Antibody mutations at the interface with Doc toxin

The target is Death on curing protein (Doc toxin) from Methylovulum miyakonense: MVNKIYLAQIYFTDLSAYKIRPILVIKELDNDCICLQLTSQYRDNRIKLTNDDLIDGILKTDSLIIVPKNFTLHKTVLKRYIGEIKREKAVDIYKNFCKEIGCNK

The starting antibody Fv, with heavy (HC) and light (LC) chains each numbered sequentially: VH: QVQLQQSGPELEKPGASVKISCKASGYTFTDYDMNWVKQSHGKSLEWIGLIESFDDRTSYNQKFRGKATLTVDKSSSTAYMDLLSLTSEDSAVYFCARQDPNDFSLEYWGSGTPVTVSS VL: DIELTQSPAIMSASPGEKVTMTCSASSSVEVVHWYQQKSGTSPKRWIYDTDNLASGVPGRFSGSGSGNSYSLTISSVEAEDDATYYCQQVYDGPSTFGSGTKVEIK

Predicted starting complex, target first:
Amino acid sequence: MVNKIYLAQIYFTDLSAYKIRPILVIKELDNDCICLQLTSQYRDNRIKLTNDDLIDGILKTDSLIIVPKNFTLHKTVLKRYIGEIKREKAVDIYKNFCKEIGCNK
Amino acid sequence: QVQLQQSGPELEKPGASVKISCKASGYTFTDYDMNWVKQSHGKSLEWIGLIESFDDRTSYNQKFRGKATLTVDKSSSTAYMDLLSLTSEDSAVYFCARQDPNDFSLEYWGSGTPVTVSS
Amino acid sequence: DIELTQSPAIMSASPGEKVTMTCSASSSVEVVHWYQQKSGTSPKRWIYDTDNLASGVPGRFSGSGSGNSYSLTISSVEAEDDATYYCQQVYDGPSTFGSGTKVEIK
Repeated sequence: MVNKIYLAQIYFTDLSAYKIRPILVIKELDNDCICLQLTSQYRDNRIKLTNDDLIDGILKTDSLIIVPKNFTLHKTVLKRYIGEIKREKAVDIYKNFCKEIGCNK
Repeated sequence: QVQLQQSGPELEKPGASVKISCKASGYTFTDYDMNWVKQSHGKSLEWIGLIESFDDRTSYNQKFRGKATLTVDKSSSTAYMDLLSLTSEDSAVYFCARQDPNDFSLEYWGSGTPVTVSS
Repeated sequence: DIELTQSPAIMSASPGEKVTMTCSASSSVEVVHWYQQKSGTSPKRWIYDTDNLASGVPGRFSGSGSGNSYSLTISSVEAEDDATYYCQQVYDGPSTFGSGTKVEIK
């Protein structure tokens, strides 16, 4: 599941309804995954992701990866496989994530 | 063949409760989520909520919180909806519908359960 | 909640005519789905992900749109197309449906 992108059905604790959003799995756990969200909205500190960054699958629109915000999601809410990112892109994302949370300090 | 067989018509008095069933066949019940939809006579469709058959996780339209409760029985491949404290505004046809996991559309629909709340 | 407004509410058409109905969202959605419902029956999935025909749907149907404006087109209507058509958005819960476009075939 790692480095793969899925459409996930995300439930919110504020009792608002669910949201369906594309996510990138960065770590697999026993029954859960640690994930980063994809978005189409530009902001600073977001990592650009395009179809050139995929080894498999297709993004319908150019996307950005939100860091360091992450989610722990149960595997069953990862509903539809979208694609898989290239290894060099995954390394870039992991380096940015670690920079944002202070892993190297 | 995917089939969603709903329980029959209900006629109830105001203040009563009703439990509607939706028996699934022709697929692995725990692989798909079940949605519930209300259709009032002459009105559009209203999404009530969904339940994940695997782990019983639910999401409700806020309009139906406290009115509807969704459950599943995995052993019988049956989804249920309880409607509480019925009023005339609850008179409608209620559908169960199986969500397609790839596009989240409602791929298969039950035959509908009419509920009539008389005065 | 995302409101879907369908237009027209009711339309009449003769066999062979082209008809187009619209579904407008109160804010941008990723896709819409369309359902056909004939009197006294359950809805049927008709078009999913904006432009994909469900199994068994005739090729005279098509869907298009993006953002907050979507449409369903029947290139040459037939008597069997007499039904109500509903759009739906699912990505931003609660899921919502349009009020429907009733197509009456003369």

All structures and outcomes here come from computation, and none from measurement.

1. In the starting design, LC D49 forms a salt bridge with target R80, and LC S95 grazes target Y18. What does LC D49S + LC S95G do?

Result: The candidate ranks far worse than the start and has no reliable modelled pose. Losing the charge pair and loosening CDR-L3 with glycine are plausible causes that cannot be separated here.

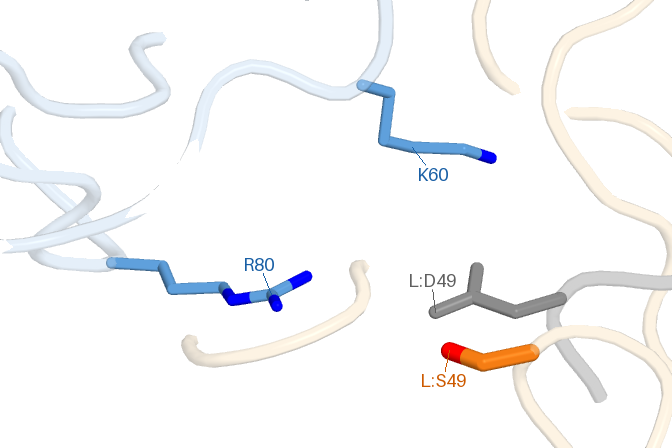
LC D49S near target K60 and R80, with the old side chain gray, the new one orange and target residues blue. These views use one predicted model apiece and draw its polar contacts as dashes; some don't hold up in repeat predictions, and the text doesn't count them.

2. LC V31 has no steady target contact, LC D92 pairs with target R21, and LC G93 shares a backbone hydrogen bond with target Y18. How does LC V31I + LC D92L + LC G93S fare?

Result: It is a large predicted loss, with the placement left uncertain. Leucine cannot keep the salt bridge, and serine may disfavor a backbone shape that glycine allows.

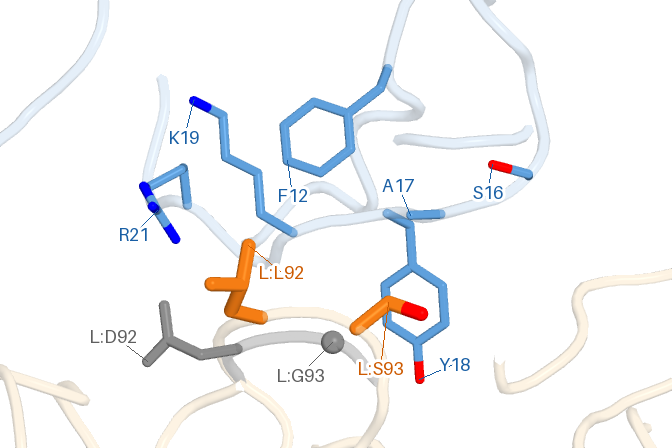
LC D92L + LC G93S beside target Y18, K19 and R21.

3. HC Q99 hydrogen-bonds to target Q9, while LC D92 offsets the charge of target R21. What follows from HC Q99Y + LC D92R?

Result: The candidate is far inferior by the score and yields no trustworthy complex. The new arginine may repel target R21, and tyrosine may be too bulky for the glutamine's space.

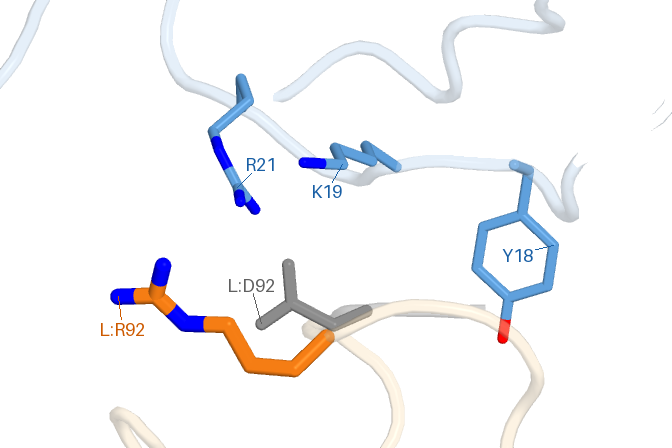
LC D92R, overlaid on the earlier design's pose, with target Y18, K19 and R21.

4. HC S59, in CDR-H2, rests against target Y11. What is the effect of HC S59N?

Result: This single mutation ranks far worse and leaves the pose in doubt. The position may have room for only a small side chain, though there are no dependable new contacts to confirm that.

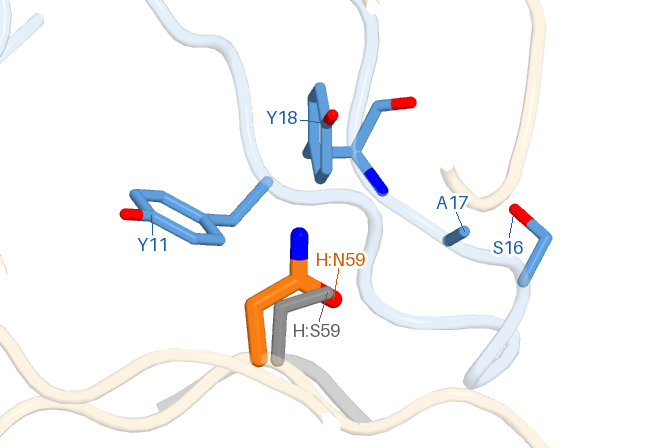
HC S59N, overlaid on the earlier design's pose, with target Y11, S16, A17 and Y18.

5. HC E52 hydrogen-bonds to target Y11 and pairs with target K79. LC Y91 lies against target L7 and I20 and makes backbone hydrogen bonds to I20 and R21. Where does HC E52D + LC Y91F rank?

Result: It ranks far worse, without a convincing pose. Both mutations look conservative, but the shorter acid may miss its partners, or the lost hydroxyl may matter in a way the contacts do not show.

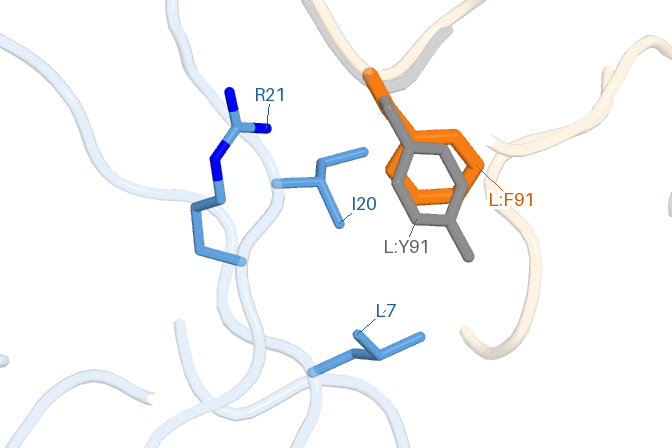
LC Y91F, overlaid on the earlier design's pose, with target L7, I20 and R21.

6. HC F104 nestles among target L7, I20 and K79, the LC V90 backbone hydrogen-bonds to target Y18, and LC V31 has no lasting contact. What happens with HC F104M + LC V31W + LC V90F?

Result: The predicted loss is large and the pose unresolved. Removing the CDR-H3 ring may weaken packing, while two bulky LC residues may crowd the loops. The start remains the current lead.

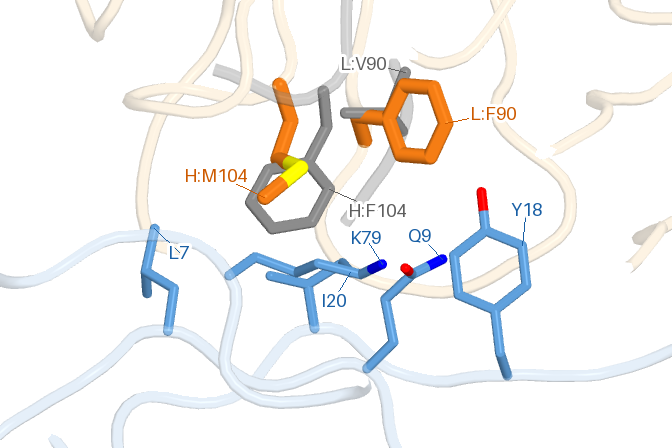
HC F104M + LC V90F among target L7, Y18, I20 and K79.

7. HC E52 both touches and hydrogen-bonds to target Y11, besides its salt bridge with target K79. How does HC E52L compare?

Result: It ranks better and becomes the current lead. Leucine keeps the packing on target Y11 without either polar bond, and HC F104 gains contact with target Q9. Burying a carboxylate strips away its water, and here the polar bonds may not repay that cost.

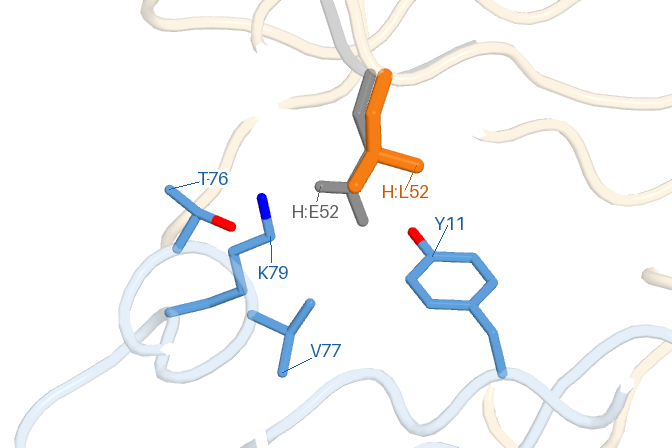
HC E52L with target Y11, T76, V77 and K79.

8. In the current lead, HC L50 touches target Y11 and Y18, and HC F104 contacts target L7, Q9, I20 and K79. What does HC L50N + HC F104T bring?

Result: It brings a large predicted loss, and the antibody cannot be placed reliably. Polar replacements probably cover this largely hydrophobic surface poorly, although each mutation's share is unknown.

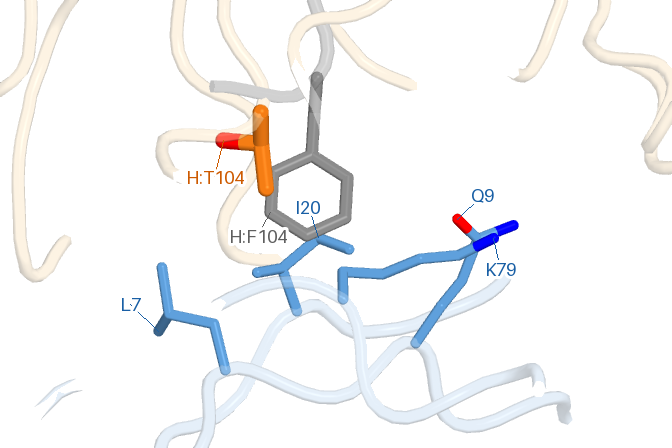
HC F104T with target L7, Q9, I20 and K79.

9. HC F54, in CDR-H2, leans on target T76. How does HC F54I rank?

Result: The two designs are about level, so the current lead stays. Isoleucine also reaches target T76, suggesting that this contact does not need an aromatic ring.

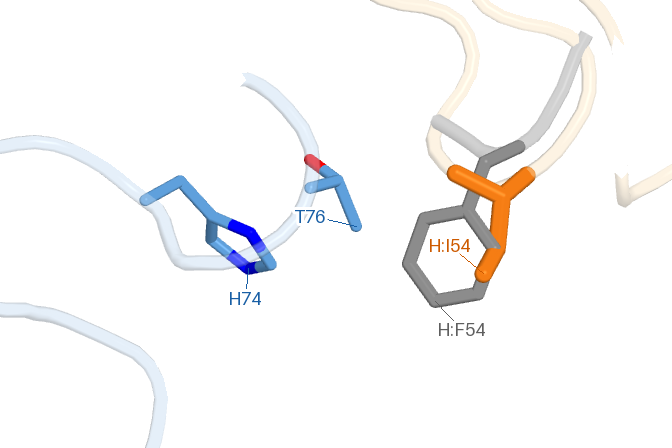
HC F54I beside target H74 and T76.

10. HC P101 only brushes target K79 and R80, as LC S95 does target Y18. What comes of HC P101W + LC S95Q?

Result: By the score, it is far inferior. LC Q95 packs against and hydrogen-bonds to target Y18, but tryptophan adds little contact. Meanwhile HC L50 loses target Y11, and HC Q99 and F104 lose target Q9. The larger side chains may displace contacts worth more than those they add.

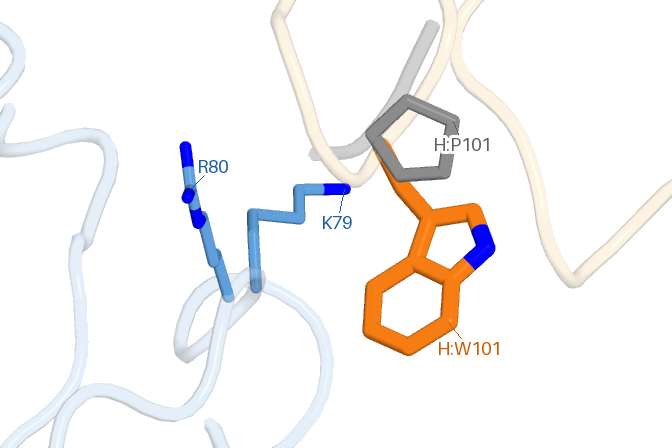
HC P101W near target K79 and R80.

11. The HC F104 ring spans target L7, Q9, I20 and K79. What does HC F104P do?

Result: The candidate ranks worse. Proline retains only target I20, LC Y91 loses its packing, and LC V90 loses its bond to target Y18. New salt bridges, from HC D103 to target R80 and LC D49 to target K60, do not compensate. The ring probably supports neighboring contacts as well as its own.

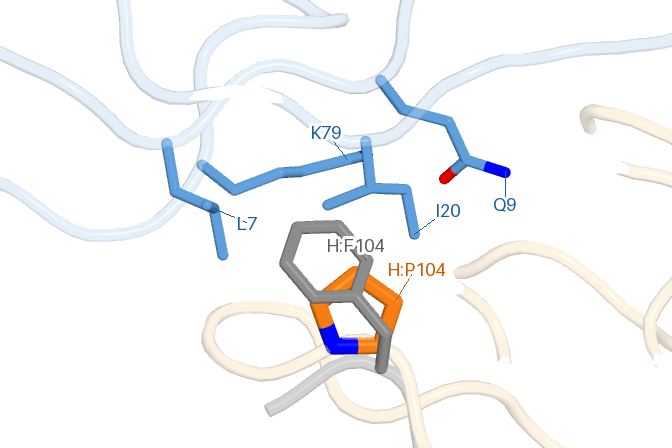
HC F104P with target L7, Q9, I20 and K79.

12. HC D33 pairs with target K79, HC T58 has no steady contact, and LC Y91 covers target L7 and I20. How does HC D33H + HC T58I + LC Y91R fare?

Result: It is superior by the score, and all three mutations enter the current lead. HC H33 hydrogen-bonds to target Y11 and packs against Y11 and V77, while HC I58 only grazes Y11. LC R91 keeps the backbone bonds and lies against target R21 despite their like charges. HC L52 shifts to target V77, HC F54 shifts to target H74, and HC R57 pairs with target D32. This rearrangement may explain the gain, but no single mutation can be credited.

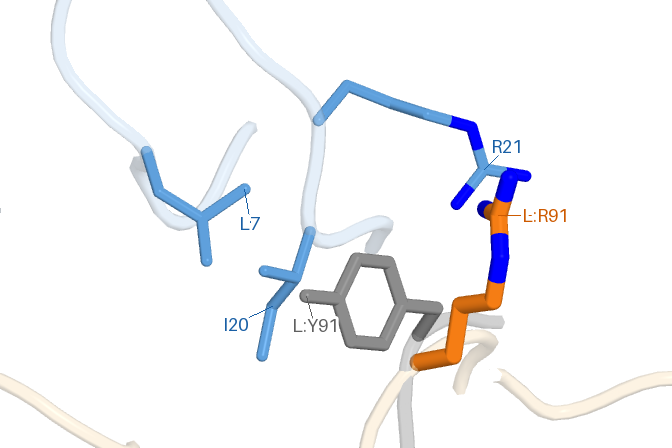
LC Y91R with target L7, I20 and R21.

13. HC S53 makes no lasting contact, and HC F54 now rests on target H74. What is the effect of HC S53P + HC F54I?

Result: A predicted gain makes this the current lead. Proline has no steady contact either, and isoleucine keeps target H74. HC H33 adds target Q9, HC S59 adds target A17, and HC R57 trades its salt bridge for hydrogen bonding to target T72. Proline may stiffen CDR-H2 favorably, but HC F54I was neutral only in an earlier background, so the credit is uncertain.

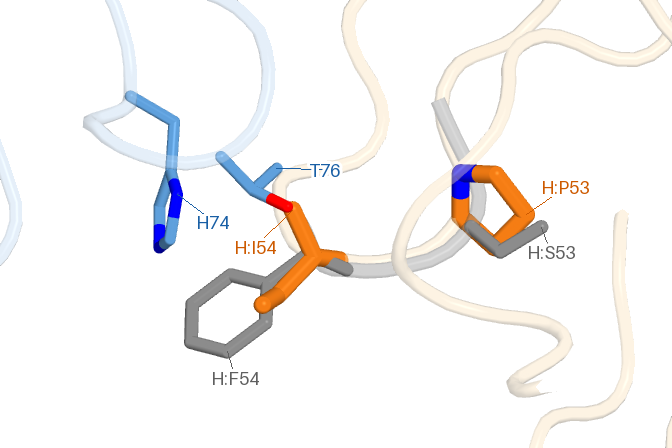
HC S53P + HC F54I near target H74 and T76.

14. HC D31 touches target T76, HC D55 sits near the like-charged target D32, and HC R57 engages target Y11 and T72. Where does HC D31R + HC D55E + HC R57H rank?

Result: It ranks worse. HC R31 hardly reaches target T76, and HC E55 leaves the repulsion in place. HC H57 keeps target Y11 but drops the bonds to T72. These losses may outweigh new hydrogen bonds from HC S59 to the backbone of target S16 and Y18.

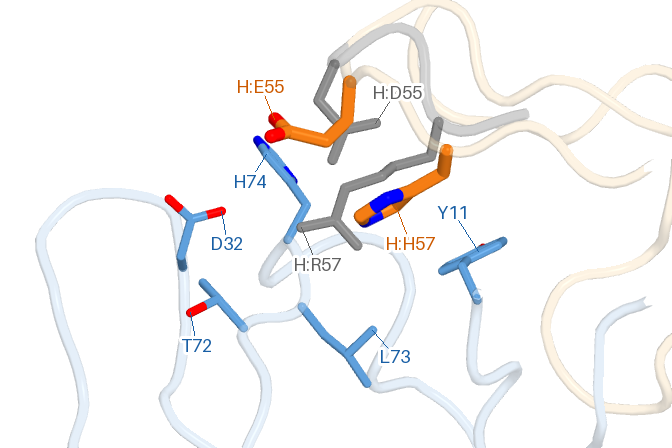
HC D55E + HC R57H with target Y11, D32 and T72.

15. HC L52 now sits against target V77. What happens with HC L52E?

Result: The candidate is inferior by the score, although glutamate regains its packing and hydrogen bond with target Y11. Leucine thus outranks glutamate in two backgrounds, supporting the inference that this site prefers a nonpolar side chain.

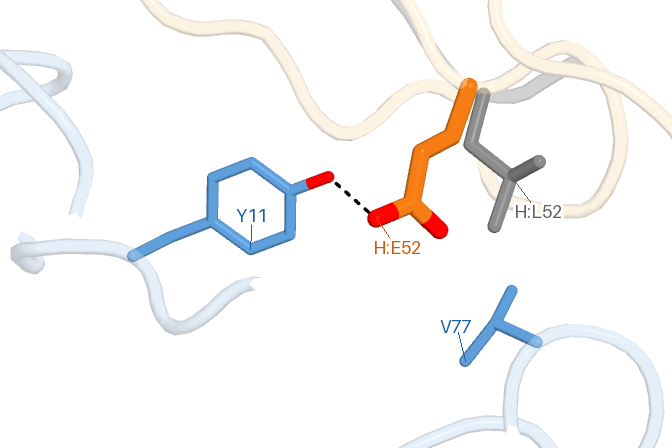
HC L52E with target Y11 and V77.

16. HC D31 touches target T76, HC H33 contacts target Q9, Y11 and V77, and LC R91 engages target I20 and R21. What follows from HC D31T + HC H33L + LC R91D?

Result: The predicted loss is large, and the current lead stands. HC T31 keeps target T76, but HC L33 only skims target Q9 and Y11. LC D91 retains just the backbone bond to target I20, forming no salt bridge with R21. The contacts lost on either chain could be responsible.

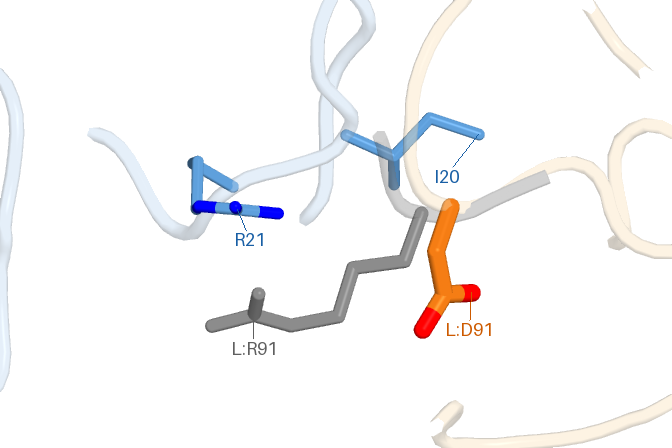
LC R91D beside target I20 and R21.

The best design is candidate 13, which ranks far better than the start and has a confidently predicted interface. It carries HC D33H + HC E52L + HC S53P + HC F54I + HC T58I + LC Y91R.

Its sequence: VH: QVQLQQSGPELEKPGASVKISCKASGYTFTDYHMNWVKQSHGKSLEWIGLILPIDDRISYNQKFRGKATLTVDKSSSTAYMDLLSLTSEDSAVYFCARQDPNDFSLEYWGSGTPVTVSS VL: DIELTQSPAIMSASPGEKVTMTCSASSSVEVVHWYQQKSGTSPKRWIYDTDNLASGVPGRFSGSGSGNSYSLTISSVEAEDDATYYCQQVRDGPSTFGSGTKVEIK

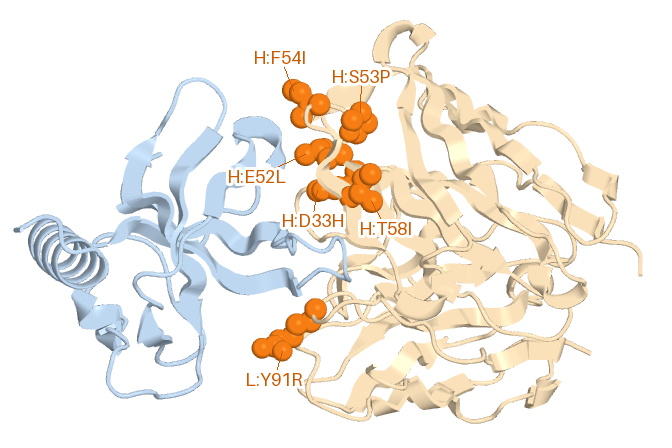
The final complex, with the target pale blue, the binder pale orange and side chains that differ from the start as orange spheres.

The predictions favor a large hydrophobic side chain, HC F104, against target L7 and I20, and a nonpolar HC L52 by target V77. Around target Q9, Y11, A17 and Y18, the best design uses hydrogen-bonding HC H33 and Q99, hydrophobic HC W47 and L50, and a small HC S59. It also keeps HC R57 bonded to target T72, the CDR-L3 backbone bonded to target Y18 and I20, and acidic LC D49 and D92 opposite target R80 and R21. HC position 54 accepts phenylalanine or isoleucine.

Single mutations argue against HC E52, HC N59 and HC P104, whereas the other preferences rest on combined mutations or contacts alone. Those combinations also caution against removing the LC acids or adding bulk to the CDR3 loops. On this target, the predictions do not favor giving up hydrophobic packing for an extra salt bridge or hydrogen bond.